# Side-chain swaps in a minibinder against a Helicobacter DUF1104 protein

The target was a DUF1104 domain-containing protein from Helicobacter.

Target sequence: MRVLILFCFVFCMQLWSNDLENTLKTLNLPIATQEALKSAMAEYYTEKLIYQQNSDRIRNRLLQDLKNDVKVDLGEYEQAFKEVSEEYIQARIAFYCAVAKILDKTSMNELLEKILE

Starting binder sequence: SAIDEVLAKAIQIVREKHSPELIPGAHQQVADLFDDFFREHGMNKKQILAALEEMIKKVEELLKQAKTEKDKSILYILRAITQFVKMAFKFQ

Here is the predicted structure of the unmutated complex.
């Protein structure tokens, strides 16, 4: 089938988890704040999953070309990796900015204390 | 238009599953919705990429009109899914 199926079953929770979501859950937040965080998390989770799948697709195609002794334009592959990485970097920064905008100052300080230990 | 109708359905799918726990299901449902649309219209690769480009442009116009942060978030997610589908066809 030409239209891809997202790998929503494989490593979905691993893609998301670096303990930030778990730490955010330990904060006693108002319901409206929780809903806004869920929205921002959905955005970030989407971008993180897409980054991993696009990176894997580029890697697999590169490895297949190298295996078959196809003349490989490494510059084209380098540019492709840069583009997907840049999108992910932007998405990560946007998420951190969203968290900072959503949390009040007290909750943000608590979050940082827990992350930095 | 047919593209507008497909996008309206995609928006609703993302809206109904707008949480980190449910959103992976929305990714799959939107991708399937687009695949059905392309197959129903007998599109080749060139036509599919053109339709996806038009979809992205329409989502970006809807983002300019969005009034709430929730609506913007739904549209950002849909744009990301649509761009992902485009990338998948481009690198097939």
């Amino acid at each position: 089938m030409r239209v891809l199926i997202l790998f929503c079953f494989v490593f979905c929770m691993q893609l998301w988890s670096n303990d930030l979501e778990n730490t955010l859950k330990t904060l006693n937040l108002p319901i409206a704040t929780q809903e806004a965080l869920k929205s921002a998390m959905a955005e970030y989770y989407t971008e993180k999953l897409i980054y991993q799948q696009n990176s894997d697709r580029i890697r697999n195609r590169l490895l297949q070309d190298l295996k078959n002794d196809v003349k490989v334009d490494l510059g084209e592959y380098e540019q492709a990796f840069k583009e997907v990485s840049e999108e992910y970097i932007q998405a990560r920064i946007a998420f951190y900015c969203a968290v900072a905008k959503i949390l009040d100052k007290t909750s943000m300080n608590e979050l940082l204390e827990k992350i930095l230990e | 238009s047919a593209i507008d109708e497909v996008l309206a359905k995609a928006i609703q799918i993302v809206r109904e599953k707008h949480s980190p726990e449910l959103i992976p299901g929305a990714h799959q449902q939107v991708a399937d919705l687009f695949d059905d649309f392309f197959r129903e219209h007998g599109m080749n690769k060139k036509q599919i990429l053109a339709a996806l480009e038009e979809m992205i442009k329409k989502v970006e116009e809807l983002l300019k009109q969005a009034k709430t942060e929730k609506d913007k978030s739904i549209l950002y997610i849909l744009r990301a899914i649509t761009q992902f589908v485009k990338m998948a066809f481009k690198f097939q």

All structures and binding outcomes here were predicted by computation, and none was measured in an assay.

## Helix 4 around position 84

With F84R, the binder was predicted to hold the target about as firmly as the starting design did. Phe84, on binder helix 4, had rested against the target's Ile50, Gln53 and Asn54. Arg84 kept the first two contacts and hydrogen-bonded to Gln53, but brought its positive charge near target Arg57. The new bond may have offset that repulsion. The starting design remained the running best.

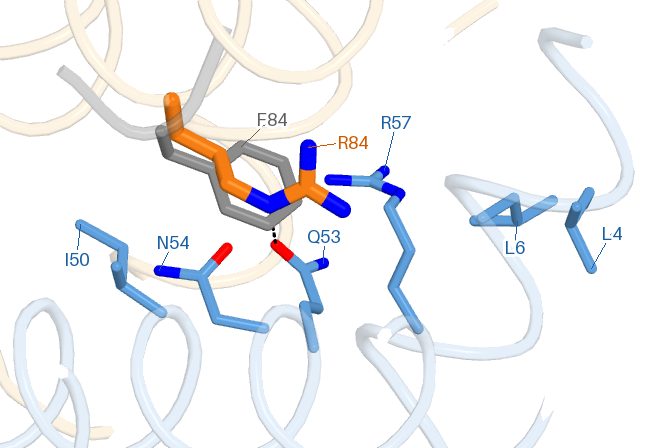
F84R is shown with the old side chain in gray, the new one in orange, and target residues including Ile50, Gln53, Asn54 and Arg57 in blue. The close-ups each come from a single predicted structure, whose polar contacts are dashed; the text goes by what most predictions agree on, which may be fewer bonds.

In the design combining Q28I, S73R and F84T, predicted binding was weaker than in the running best. Binder Gln28 had only grazed target Leu6, whereas Ser73 had hydrogen-bonded to the target's Ser39 and Glu43. The variant could not be placed reliably on the target. Losing the serine's bonds or the ring at 84 may have mattered, but the swaps could not be judged separately.

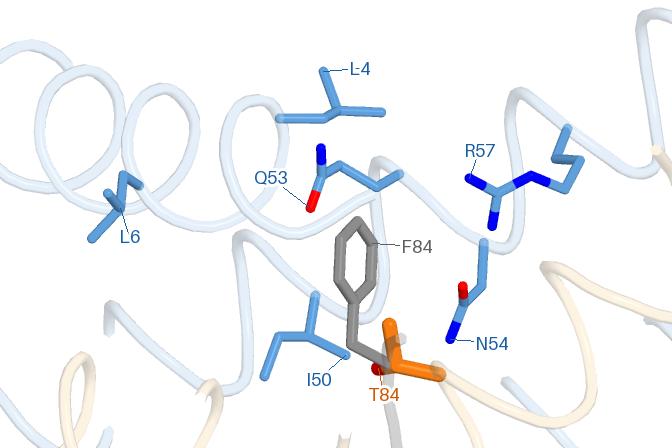
F84T is shown with target Ile50, Gln53, Asn54 and Arg57.

## The start of helix 2

Against the target, the I23Q design was predicted to perform worse than the running best. Binder Ile23 had lightly touched the target's Ala42, Tyr45 and Thr46, and with glutamine no dependable binding mode emerged. A polar amide may be poorly suited to a patch of methyl groups and an aromatic ring.

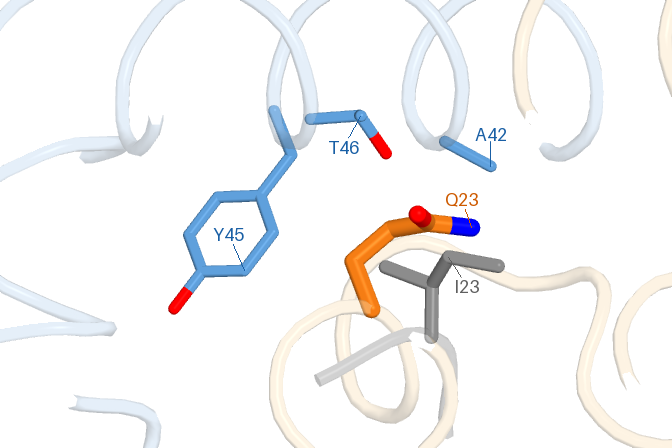
I23Q is overlaid on the earlier design's pose, beside target Ala42, Tyr45 and Thr46.

When P20V was present, the binder's modelled hold on the target loosened. Binder Pro20 had nestled against the target's Lys38 and Met41, but the valine variant's placement was uncertain. Because valine is also small and nonpolar, proline's ring shape or its restraint of the backbone probably mattered.

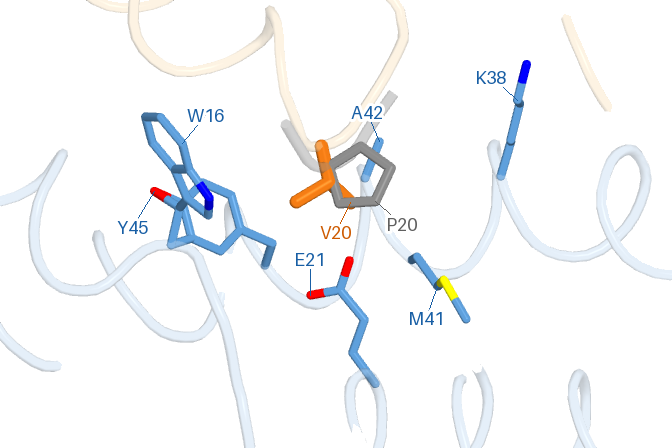
P20V is shown with target Trp16, Lys38, Met41 and Ala42.

With P20D, the binder was computed to hold the target less firmly. Aspartate could in principle pair with target Lys38, yet no convincing complex formed. As with valine, the loss of the compact, rigid ring was a plausible cause, and Pro20 was retained.

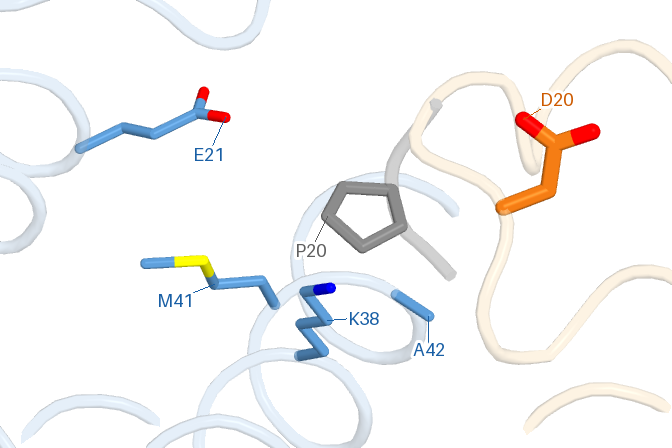
P20D is overlaid on the earlier design's pose, beside target Lys38, Met41 and Ala42.

## Helix 4 along the target's Glu43 to Arg57

In the Y76R design, predicted binding was far stronger than in the running best. Binder Tyr76 had made only glancing contact with target Glu43, whereas Arg76 formed a salt bridge with it. The long, positively charged side chain apparently complemented an acidic group that tyrosine had scarcely engaged. Y76R was carried forward in the new running best.

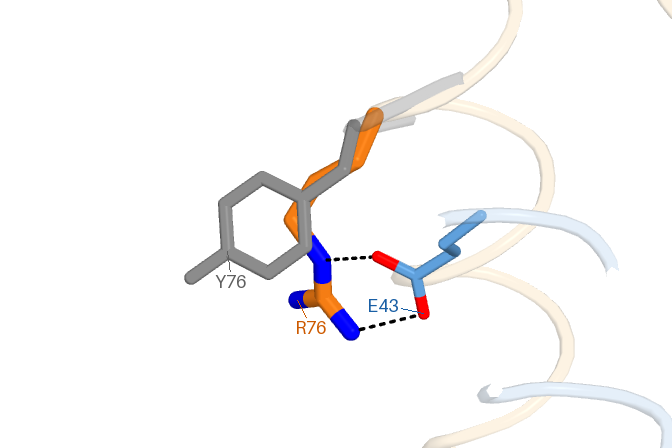
Y76R is shown with target Glu43.

The design with I77E, F84V and A88M performed far worse than the running best in the prediction. Binder Ile77 had lain against the target's Ala42, Glu43 and Thr46, and Phe84 against its Ile50, Gln53, Asn54 and Arg57. Binder Ala88 had just reached target Leu4 and Arg57. The variant found no reliable position. Glutamate could have repelled Glu43, and valine would cover less surface than a ring, but neither effect was isolated.

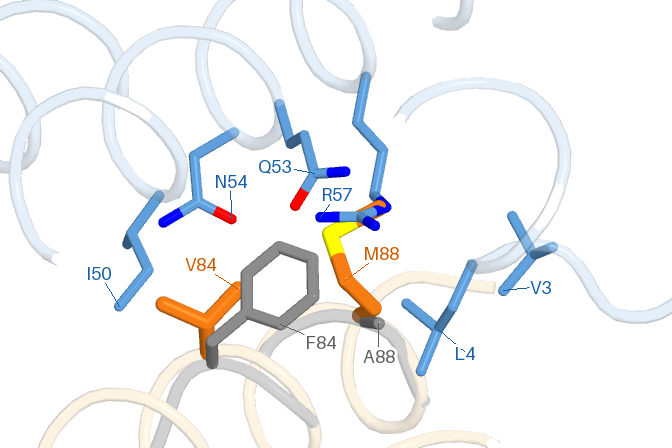
F84V and A88M are overlaid on the earlier design's pose, beside target Leu4, Ile50, Gln53, Asn54 and Arg57.

When E21K, R39E and A80M were present together, the binder's predicted hold loosened. Binder position 21 had no lasting target contact before or after, and R39E removed a positive charge near target Arg2. Met80 settled against the target's Thr46 and Glu47, which alanine had only brushed. Binder Ser19 and Pro20 also gained contacts with target Lys38 and Ala42, respectively. These seemingly helpful changes did not explain the result, and the swaps were dropped.

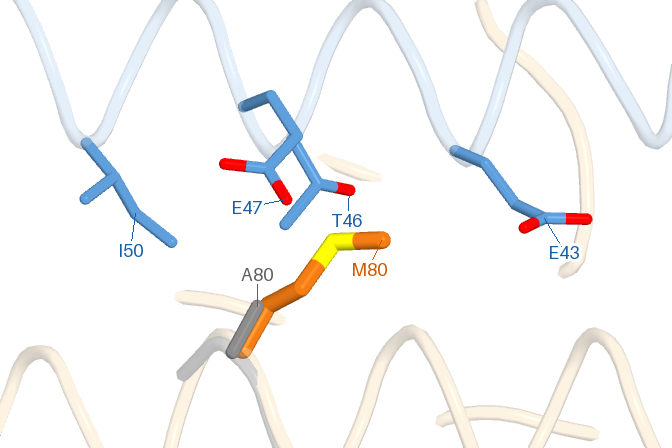
A80M is shown with target Glu43, Thr46, Glu47 and Ile50.

## The middle of helix 2 and the far half of helix 4

With H27I, the binder was predicted to hold the target more firmly. Binder His27 had touched target Leu49 and hydrogen-bonded to Gln53. Ile27 gave up that bond and sat against both Leu49 and Phe9 of the target, suggesting that this site valued nonpolar contact more. Nearby, binder Ser19, Pro20 and Ile23 gained contacts with target Lys38, Ala42 and Thr46, respectively. H27I joined Y76R in the running best.

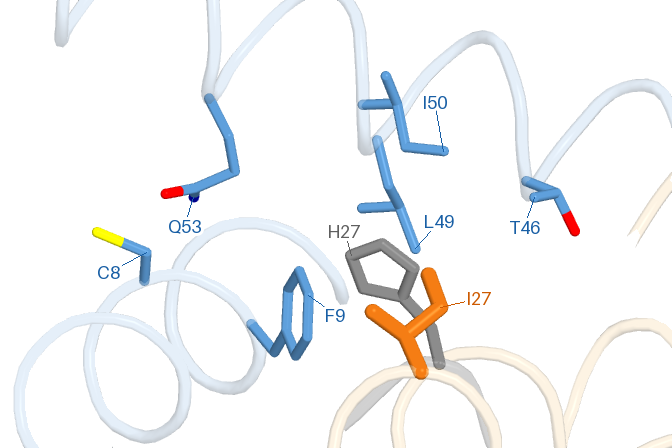
H27I is shown with target Phe9, Leu49 and Gln53.

In the M87T design, computed binding was about as strong as in the running best. Both side chains met target Asn54, so methionine's length seemed unnecessary. Elsewhere, binder Lys45 came near the similarly charged target Arg61, and binder Asp32 lost contact with target Arg2. The running best was unchanged.

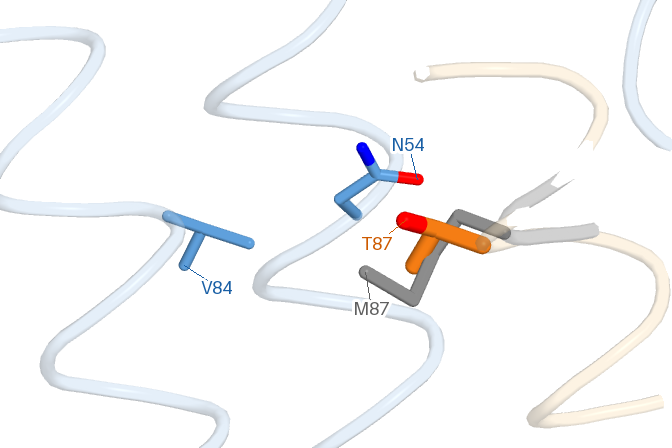
M87T is shown with target Asn54 and Val84.

Against the target, the design with I23L, D35V and F84V was predicted to perform far worse than the running best. Binder Ile23 had contacted the target's Ala42 and Thr46, Asp35 had skimmed its Met1 and Arg2, and Phe84 had spanned its Ile5, Phe9, Ile50 and Gln53. No trustworthy arrangement was obtained afterward. F84V had now featured in two large declines, which cast suspicion on it, although other swaps accompanied it both times.

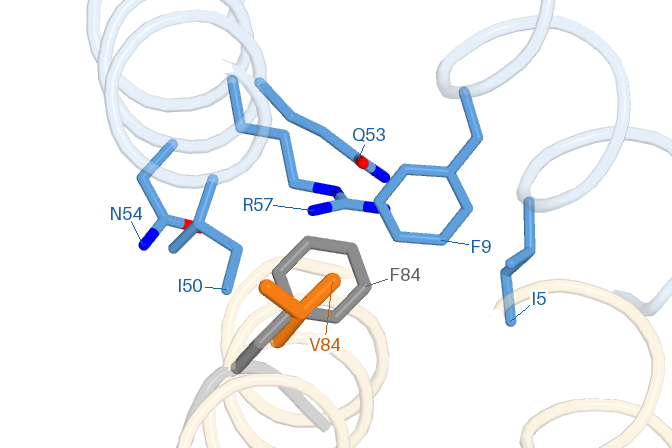
F84V is shown with target Ile5, Phe9, Ile50 and Gln53.

When A31T, V85I and M87T were present together, the binder's modelled hold tightened. Binder Ala31 had hardly reached target Ile5, whereas the larger Thr31 leaned on target Met1. Position 85 still had no stable target contact, and Thr87 kept the contact with target Asn54. The backbone of binder Phe84 gained a hydrogen bond to Asn54, while binder Lys45 again approached target Arg61. Since M87T alone had been neutral, the gain probably involved one or both of the other swaps. All three were carried forward.

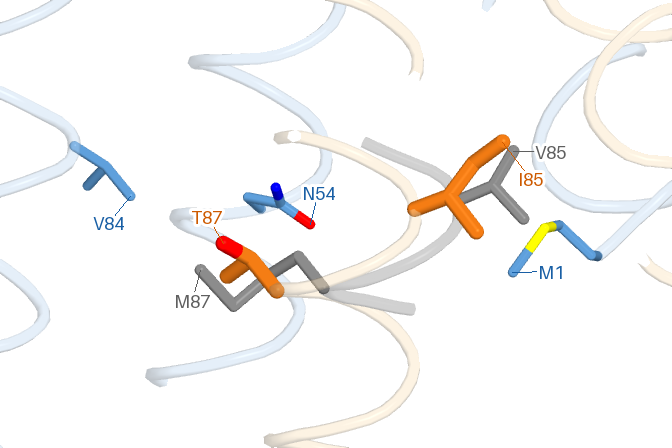
M87T and V85I are shown with target Met1, Asn54 and Val84.

## The edges of the interface

With Q83K, the binder was predicted to hold the target about as firmly as before. Like glutamine, Lys83 only grazed target Glu87, forming no salt bridge despite its opposite charge. Binder Ile27 gained contact with target Phe7, and binder Asp35 formed a salt bridge with target Arg2. However, binder Arg39 drew near that same arginine, and the Phe84 backbone bond was lost. These changes may have cancelled out, and the swap was not kept.

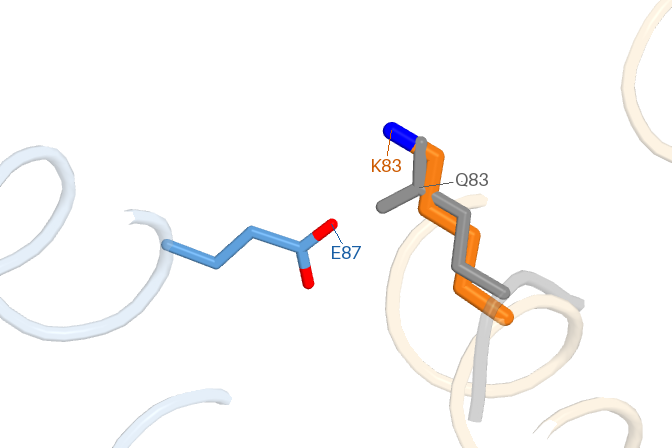
Q83K is shown with target Glu87.

In the G25E design, predicted binding was about as strong as in the running best. Binder Gly25 had made no consistent contact, while Glu25 reached target Phe9. Binder Pro24 and Ile27 picked up target Phe7, Thr31 picked up target Leu4, and Lys45 no longer lay near target Arg61. The added contacts brought no clear benefit, so Gly25 stayed.

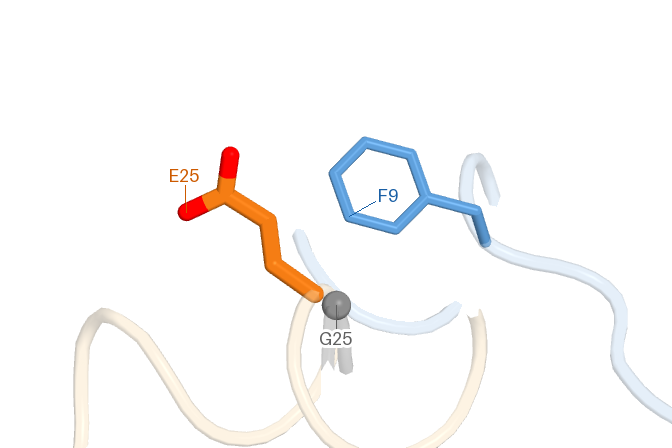
G25E is shown with target Phe9.

## Helix 4 near the target's Ile50

The I81N design performed worse than the running best in the prediction. Binder Ile81 had lightly touched target Thr46, but the binder shifted and Asn81 brushed target Ile50 instead. Binder Asp35 gained contact with target Arg2 and hydrogen bonds to the backbone of target Val3 and Leu4. Meanwhile, Thr87 and the Phe84 backbone lost their links to target Asn54. Isoleucine, which was retained, may have helped seat helix 4 despite its scant direct contact.

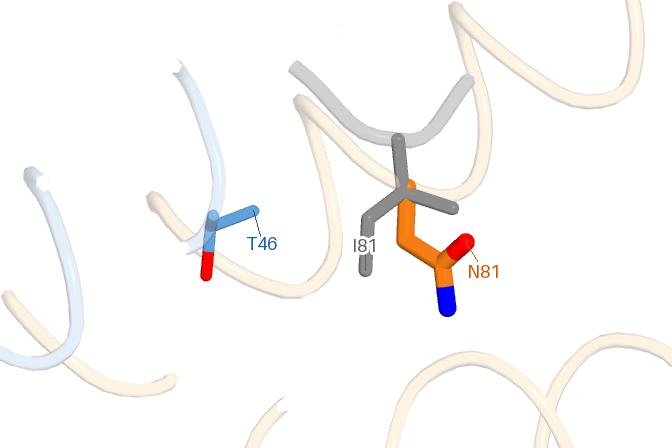
I81N is shown with target Thr46.

When F84M was present, the binder's predicted hold loosened greatly. Binder Phe84 had contacted the target's Ile5, Ile50, Gln53 and Asn54, with a backbone hydrogen bond to Asn54. Met84 kept only Ile50, and binder Arg39 came near target Arg2. Nonpolar character alone therefore seemed insufficient. Arginine, tolerated here in the starting design, shares a flat end group with phenylalanine and had still reached Gln53, so shape and reach may have counted for more. Phe84 was kept.

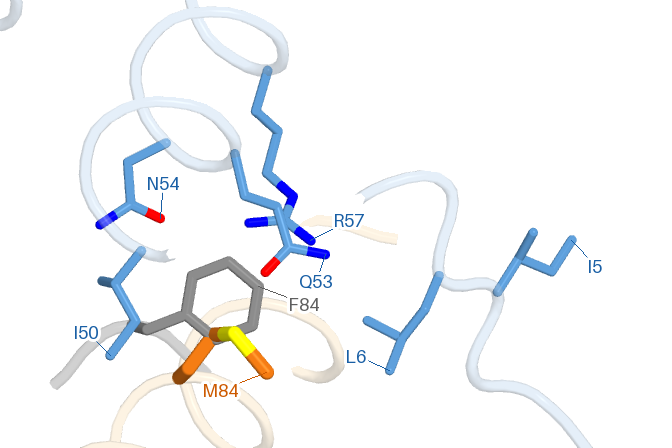
F84M is shown with target Ile5, Ile50, Gln53 and Asn54.

## The interface as a whole

The best design overall carried H27I, A31T, Y76R, V85I and M87T, and was predicted to bind far better than the starting design.

Final binder sequence: SAIDEVLAKAIQIVREKHSPELIPGAIQQVTDLFDDFFREHGMNKKQILAALEEMIKKVEELLKQAKTEKDKSILRILRAITQFIKTAFKFQ

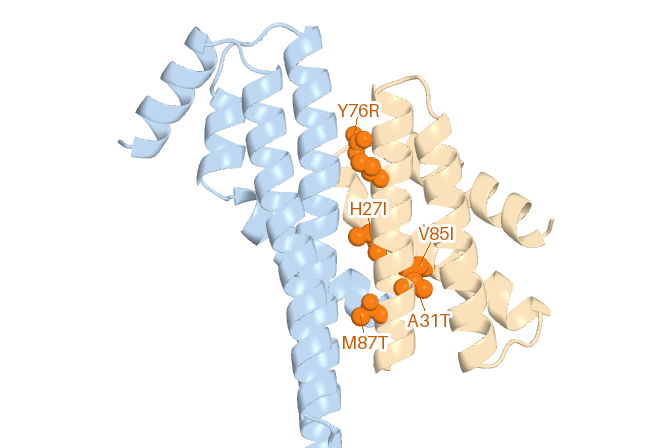
The whole final complex is shown with the target in pale blue, the binder in pale orange, and side chains that differ from the start as orange spheres.

The predictions favored an interface carried by binder helices 2 and 4. On helix 2, they preferred proline at 20 against target Lys38 and Met41, and nonpolar isoleucines at 23, beside target Ala42 and Thr46, and at 27, beside target Leu49. On helix 4, they preferred arginine at 76 to pair with target Glu43, isoleucine at 81, and a large, flat side chain at 84 reaching both Ile50 and Gln53 of the target.

Position 87 accepted methionine or threonine, while Thr31 and Ile85 were supported only as part of a group. Binder Ser73 supplied hydrogen bonds, and Ile77 and Phe91 supplied nonpolar contacts, but none of these was tested alone. The predictions argued against replacing Pro20, putting polar amides at 23 or 81, and using methionine, or probably a small branched residue, at 84.